# A nanobody against a gammaproteobacterial ferrichrome-binding protein

The nanobody covers a mixed surface on ferrichrome-binding protein from Gammaproteobacteria: a pair of prolines beside short helical stretches, several strands offering aromatic rings and exposed backbone, and loops carrying acidic side chains.

Target sequence: MTPAYVTPRLSVFELTSDTGQREVSELLSRLPKLLTPAVTENLPPHFHDITSDTDAQAWYDRMMSESRLFIVKENDKDSIIGLLFASTEHPHNVHIGYLLGEHYWGQGLASELLQGFIQHVTKTENWTTLVGGVDKHNKASSRLLTKLGFVVRPAEDEPVVFYEYSLYSEK

Starting nanobody: QLQLVESGGGLVQAGGSLRLSCTASGSYSAMGWFRQGPGKEREFVAVIYTRGGSTYYVDSVKGRFTISRDNAKNTLYLQMNSLKSEDTAVYYCAATYYIFSRLSYWGKGTRVTVSS

Structure prediction before any mutation:
Amino acid sequence: MTPAYVTPRLSVFELTSDTGQREVSELLSRLPKLLTPAVTENLPPHFHDITSDTDAQAWYDRMMSESRLFIVKENDKDSIIGLLFASTEHPHNVHIGYLLGEHYWGQGLASELLQGFIQHVTKTENWTTLVGGVDKHNKASSRLLTKLGFVVRPAEDEPVVFYEYSLYSEK
Amino acid sequence: QLQLVESGGGLVQAGGSLRLSCTASGSYSAMGWFRQGPGKEREFVAVIYTRGGSTYYVDSVKGRFTISRDNAKNTLYLQMNSLKSEDTAVYYCAATYYIFSRLSYWGKGTRVTVSS
């Protein structure tokens, strides 16, 4: 399987309808250990309590129906450490989400992942804007997106705050 | 502003049925029900996703509760059958605009009391 992009520590692979069953099965078996309560706290209910093969398959089917799904592997190791997902609904304003397993927090990996993704989709997609939705209490994610050059969308006291990144910015 | 208004709560005997409604003022990627029993934390009950209509339930209500949505009326329903005393709670309608976020817009709740 050829990565969509690589970074110093990460290899990122897109799952498509052409993805082999071996690669899909690897992801599904990993989900229970990856999607812990701490990791899924701010994610939709279908991310929670993935404990069976049936749960994992249902999660996968939904993700593939509504998004482009990327698995994140640590270089030189064959372990899935995170996910990145991009909504397929609005090609001008592409909503993204990401997660890393708890063991990988606090190491700059989320920043590295998202920087690589921005560079990749700028070259490979006809998208115009990336949009991230952040729970208003999730200061770590807000700081991360700001640091990466996302600009906060003006909003009044909303539970989710949106951040935008223009893919055609010439600065 | 997102507005969610629940109705249909009340007193019902164990084994009975009740239907909750939630009228929404906007369009959402997901809508669902949570509940908070006496002295307990709020817990997930059920969710329905707008694209595809997929539904998910907590194990304790599977087979007894059915979540559904009337898109024309922008109304969410929870059909509760075979009610048990442990189903006694305030039921909250919840929603999100953002498909990768937890449900974070909340109604004020409607009380369901199941007597034996």

Structures and binding effects alike are computed predictions, not measurements. Numbering is sequential along each chain, without an antibody scheme. Every mutation is in the nanobody, and each variant is compared with the baseline, the best design so far.

## The interface margin and the CDR3 loop

The first variant changes threonine 50 to glycine, at a position with no consistent target contact. It is predicted to bind worse, and its placement is uncertain. Contacts do not explain this, though threonine may help hold the local fold.

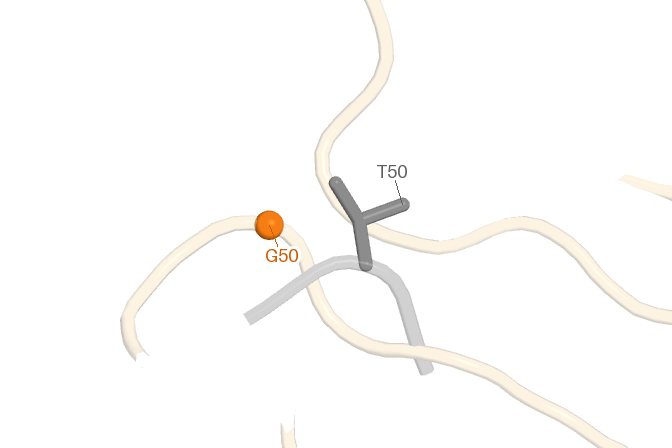
Threonine 50 to glycine, with the old side chain gray and the new one orange; target residues, blue in other close-ups, are too distant to appear. These views use one predicted model apiece and draw its polar contacts as dashes; the text counts only contacts that most of the models share.

Serine 101 to glycine comes with serine 104 to asparagine. Ser101 grazes target Asn42, Leu43, Pro44 and Val160, while Ser104 rests on target Pro159. The pair heavily underperforms in silico, with no reliable binding geometry. Glycine may loosen the CDR3 loop, but this variant cannot separate the two effects.

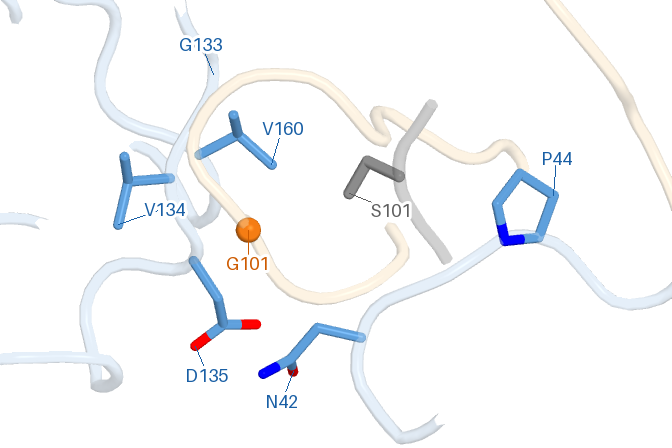
Serine 101 to glycine, overlaid on the baseline pose near target Asn42, Pro44 and Val160.

Tyrosine 98 to glycine removes a ring that lies against target His95, Gly133 and Phe162 and hydrogen-bonds to the backbone of target Ile96 and Gly133. Predicted binding is far worse, and no dependable pose emerges. The tyrosine probably anchors the loop on the strands.

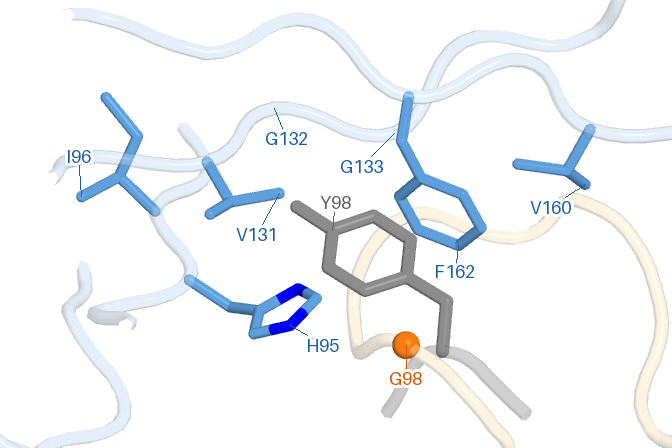
Tyrosine 98 to glycine, among target His95, Ile96, Gly133 and Phe162.

Next come tyrosine 97 to arginine and arginine 102 to lysine. Tyr97 has no lasting contact; Arg102 packs against target Asn42, hydrogen-bonds to it, including backbone to backbone, and forms a salt bridge with target Asp135. The variant is predicted to bind better, and both mutations enter the baseline. Lys102 keeps those interactions, while Arg97 pairs with target Glu158 and lies against target Phe162. Nanobody Tyr49 loses contact with target Pro44 and its bond to the His46 backbone. The added charge near an acidic loop plausibly helps, although neither mutation is isolated.

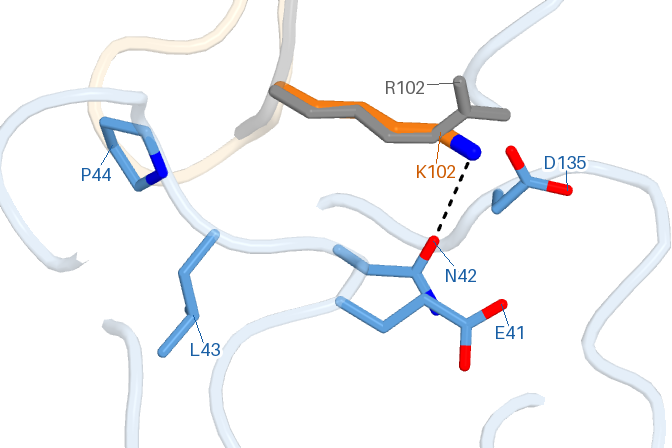
Arginine 102 to lysine, beside target Asn42 and Asp135.

## CDR3 between target Asn42 and Val160

Arginine 97 to tyrosine, with serine 101 to glycine, replaces the partner of target Glu158 and Phe162 and the serine that skims target Asn42 and Val160. The combination is predicted to destabilize the complex greatly, leaving its arrangement unresolved. A lost charge pair, a looser loop or both could be responsible.

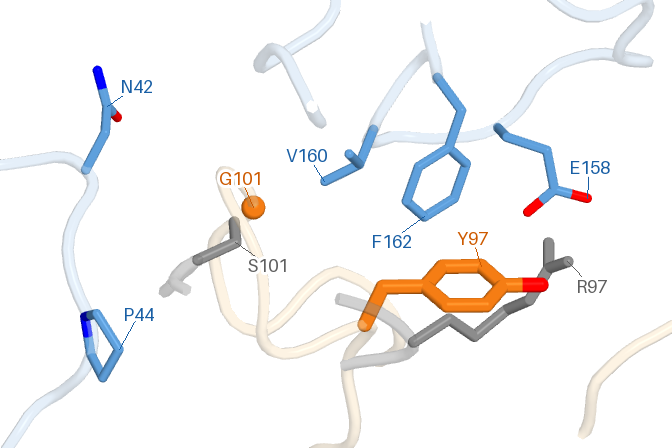
Arginine 97 to tyrosine and serine 101 to glycine, overlaid on the baseline pose near target Asn42, Glu158 and Phe162.

Serine 101 to glutamine enlarges that lightly touching residue, while tyrosine 105 to aspartate replaces a ring that hydrogen-bonds to target Glu158 and lies over it and Pro159. This variant is predicted to bind far worse. Gln101 meets target Val160, but Asp105 only brushes target Pro159. Glutamine may fit poorly, or the acidic target loop may repel aspartate.

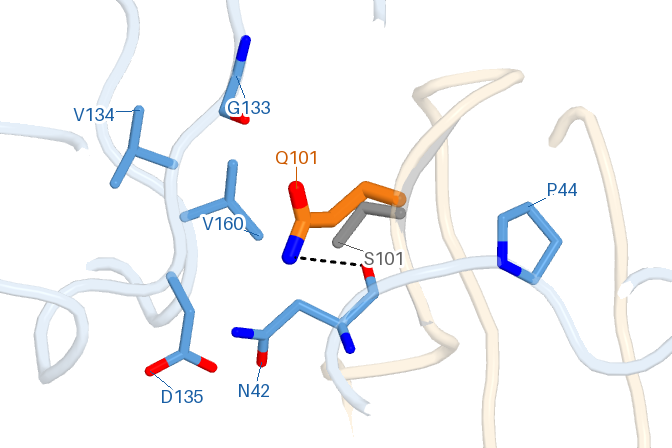
Serine 101 to glutamine, near target Asn42, Asp135 and Val160.

Serine 101 to asparagine alters the same light contacts on its own. It underperforms in silico. Asn101 additionally grazes target Gly133, Val134 and Asp135, while nanobody Arg97 loses its salt bridge and Tyr98 leaves target Val160. The larger side chain seems to displace its neighbours without gaining a firm hold.

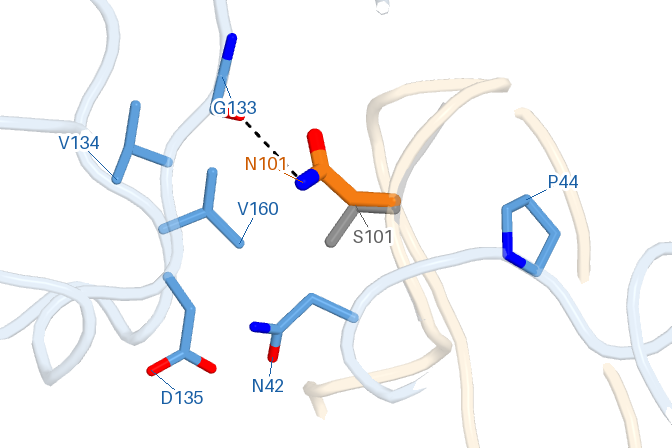
Serine 101 to asparagine, with target Gly133, Val134, Asp135 and Val160.

Serine 101 to valine and lysine 102 to isoleucine replace two polar residues beside target Asn42, including the partner of target Asp135. Predicted binding is much worse, with no trustworthy placement. Branched hydrocarbon side chains probably suit this polar patch poorly, though their separate costs are unknown.

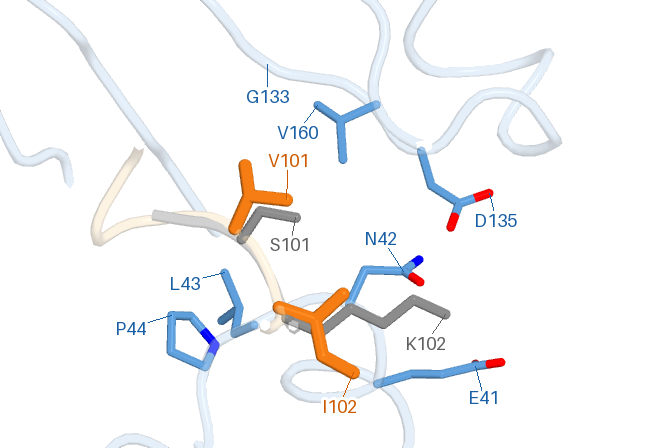
Serine 101 to valine and lysine 102 to isoleucine, near target Asn42, Asp135 and Val160.

## The proline patches and the strand face

Tyrosine 49 to phenylalanine accompanies serine 104 to threonine. Tyr49 hydrogen-bonds to target His46 and packs against it and Arg62; Ser104 touches target Pro159. Together the mutations are predicted to destabilize the complex. Phe49 retains only the packing with His46, and Thr104 still meets Pro159. The missing tyrosine hydroxyl is a plausible cause, but threonine may contribute.

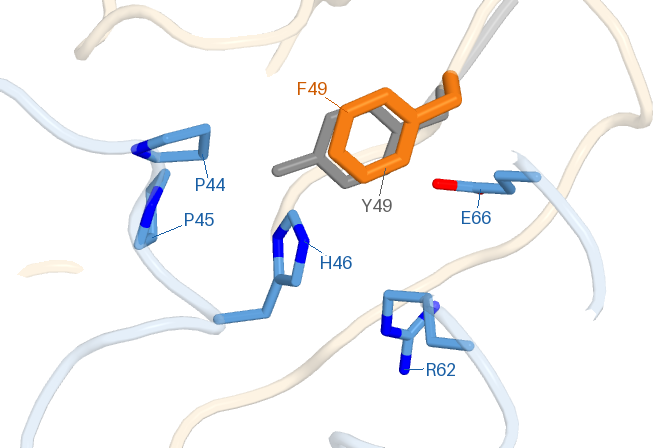
Tyrosine 49 to phenylalanine, beside target His46, Arg62 and Glu66.

Serine 101 to glycine now appears alone, removing the side chain that skims target Asn42, Leu43, Pro44 and Val160. It underperforms severely in silico and cannot be placed with confidence. Such faint contacts hardly explain the loss, which suggests that serine supports the loop's shape. This mutation could account for both earlier results that include it.

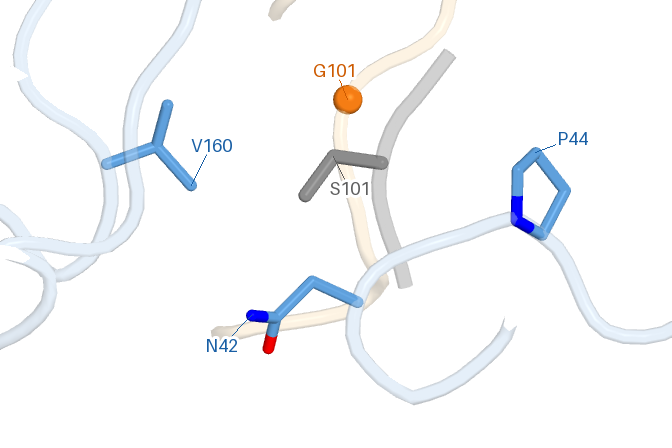
Serine 101 to glycine, overlaid on the baseline pose with target Asn42, Pro44 and Val160.

Tyrosine 98 to threonine shortens a residue spanning target His95, Gly133, Val160 and Phe162. The variant is predicted to bind worse. Thr98 hydrogen-bonds to His95 and still touches Phe162, but the bonds to the target backbone disappear. It apparently preserves more of the anchor than glycine does, while lacking tyrosine's reach.

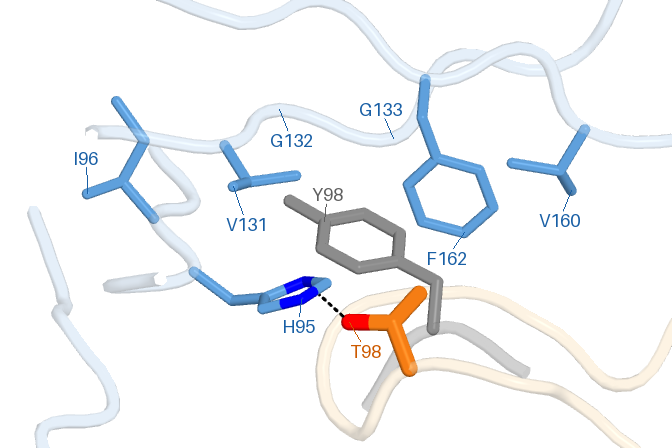
Tyrosine 98 to threonine, among target His95, Ile96, Gly133 and Phe162.

Isoleucine 99 to tyrosine changes a residue in glancing contact with target Pro44, Glu66 and Ser87. The mutation is predicted to destabilize the complex severely, and the pose becomes uncertain. There may be too little room for a long, rigid ring.

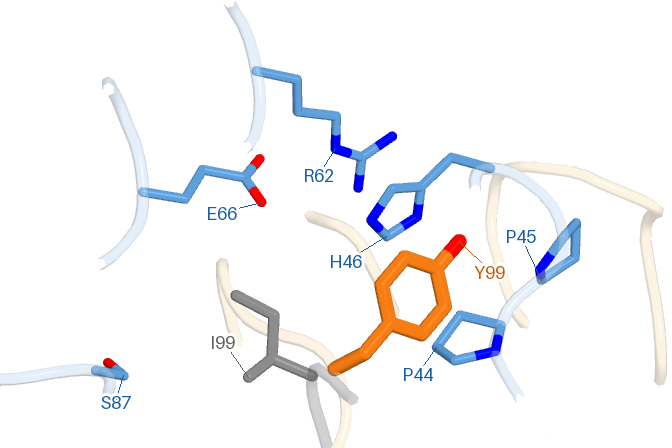
Isoleucine 99 to tyrosine, near target Pro44, Glu66 and Ser87.

Alanine 30 to leucine extends a side chain with no stable target contact. It outperforms the baseline by a wide margin in silico and is carried forward. Leu30 settles against target Pro44 and His46, probably burying ring surfaces that alanine cannot reach. Nanobody Ser29 gains a hydrogen bond to target Glu89, Tyr49 meets target Glu66, and Ser54 trades a bond with target Arg62 for a backbone bond to Glu66. Nanobody Phe100 loses contact with target Ala86.

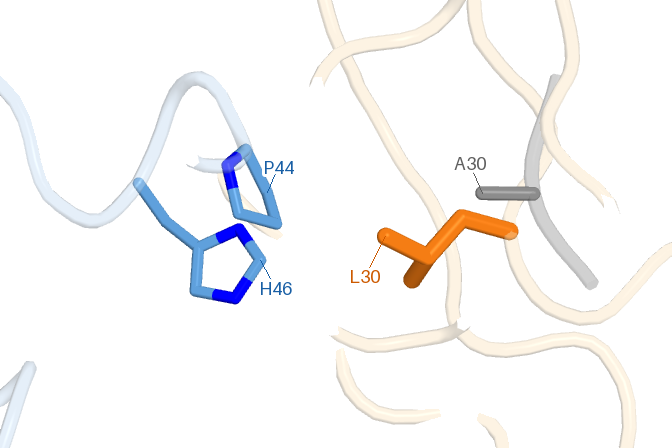
Alanine 30 to leucine, beside target Pro44 and His46.

## Around target Glu66 and Pro159

Tyrosine 49 to alanine comes with serine 104 to proline. Tyr49 now contacts target His46 and Glu66, and Ser104 target Pro159. The pair is predicted to bind worse. Pro104 keeps its contact, but Ala49 scarcely reaches target Arg62 and Glu66. Nanobody Leu30 leaves target His46, and the new bonds from Ser29 and Ser54 vanish. The tyrosine may organize this patch, although proline could also strain CDR3.

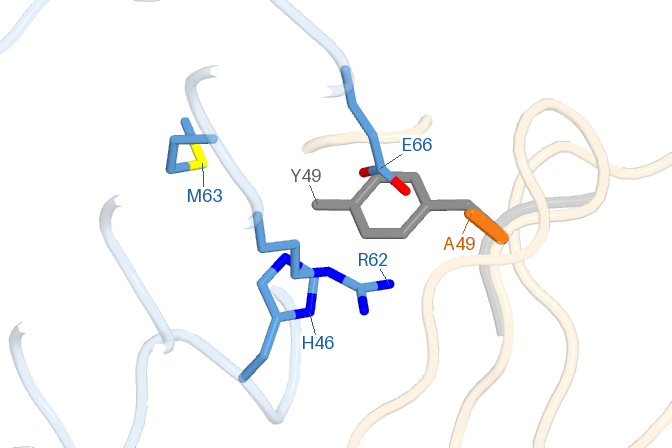
Tyrosine 49 to alanine, with target His46, Arg62 and Glu66.

Serine 104 to aspartate puts a charge at the contact with target Pro159. In silico, it underperforms. Asp104 retains that packing but sits near target Asp135, so repulsion is a likely cost. Nanobody Ser29 loses its hydrogen bond, while Ile99 and Phe100 gain contacts with target His95 and Ala86, respectively.

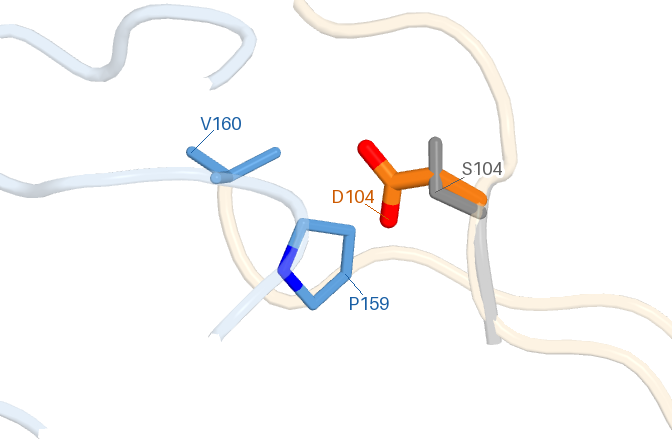
Serine 104 to aspartate, beside target Pro159 and Val160.

Tyrosine 105 to threonine removes the ring that covers target Glu158 and Pro159 and hydrogen-bonds to the former. Predicted binding is about the same, and the baseline keeps tyrosine. Thr105 only skims Pro159, and both the nanobody's Ser29 hydrogen bond and its Lys102 salt bridge disappear. These interactions appear dispensable here, a reminder that visible contacts need not contribute much.

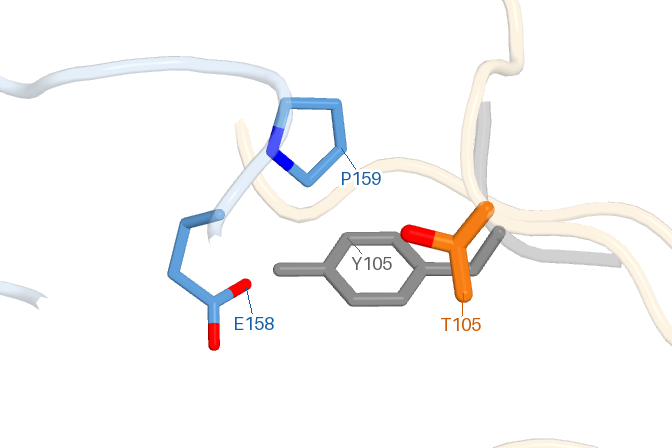
Tyrosine 105 to threonine, beside target Glu158 and Pro159.

Glycine 53 to lysine is paired with leucine 103 to isoleucine. Gly53 lies just within reach of target Glu66, and Leu103 rests on target Pro45. The variant is predicted to bind far worse. Both contacts persist, nanobody Phe34 gains target Pro45, and target Glu89 exchanges its bond with nanobody Ser29 for a salt bridge with Arg51. The contacts do not explain the drop; altered backbone preferences at either site might.

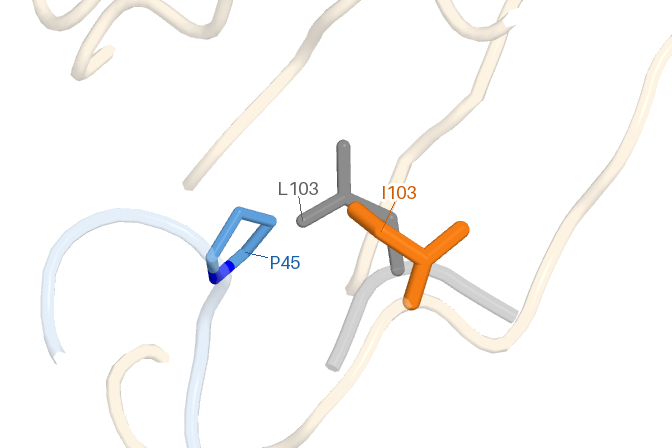
Leucine 103 to isoleucine, against target Pro45.

## The whole interface

The best design carries alanine 30 to leucine, tyrosine 97 to arginine and arginine 102 to lysine. It is predicted to bind far better than the starting nanobody, with a confidently modelled interface.

Final nanobody: QLQLVESGGGLVQAGGSLRLSCTASGSYSLMGWFRQGPGKEREFVAVIYTRGGSTYYVDSVKGRFTISRDNAKNTLYLQMNSLKSEDTAVYYCAATRYIFSKLSYWGKGTRVTVSS

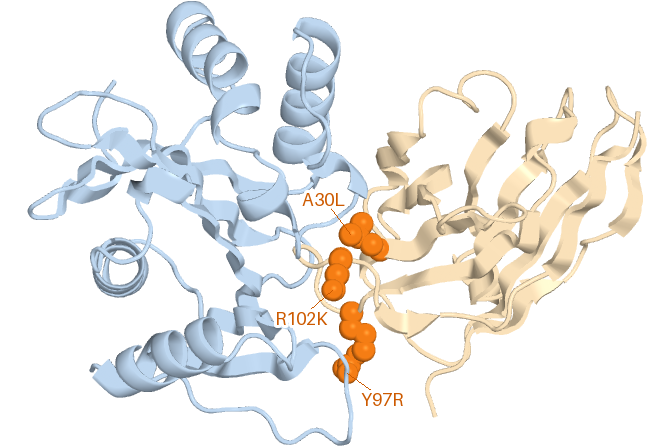
The final complex, with the target pale blue, the nanobody pale orange and side chains that differ from the start as orange spheres.

On the target's strands, the predictions favor tyrosine at nanobody position 98, combining broad packing with a hydrogen bond to the target backbone. Nanobody Phe100 covers the adjoining surface, though no variant tests it. Around target Pro44, Pro45 and His46, they favor hydrophobic coverage, most clearly from nanobody Leu30. Tyr49 and Leu103 also cover this patch, but their evidence comes from paired mutations.

Nanobody Arg97 and Lys102 are favored together. Lys102 engages target Asn42 and Asp135. In the final model, Arg97 packs against target Phe162 but lacks its earlier salt bridge and lies near the like-charged target Arg153, so its role may extend beyond charge pairing.

The predictions also favor keeping the nanobody's small, polar Ser101, along with Thr50 and Ile99, despite their sparse or absent contacts, while position 105 tolerates threonine. They argue against glycine at 50, 98 or 101, larger residues at 101, tyrosine at 99, a negative charge at 104, and lysine at 53 combined with isoleucine at 103.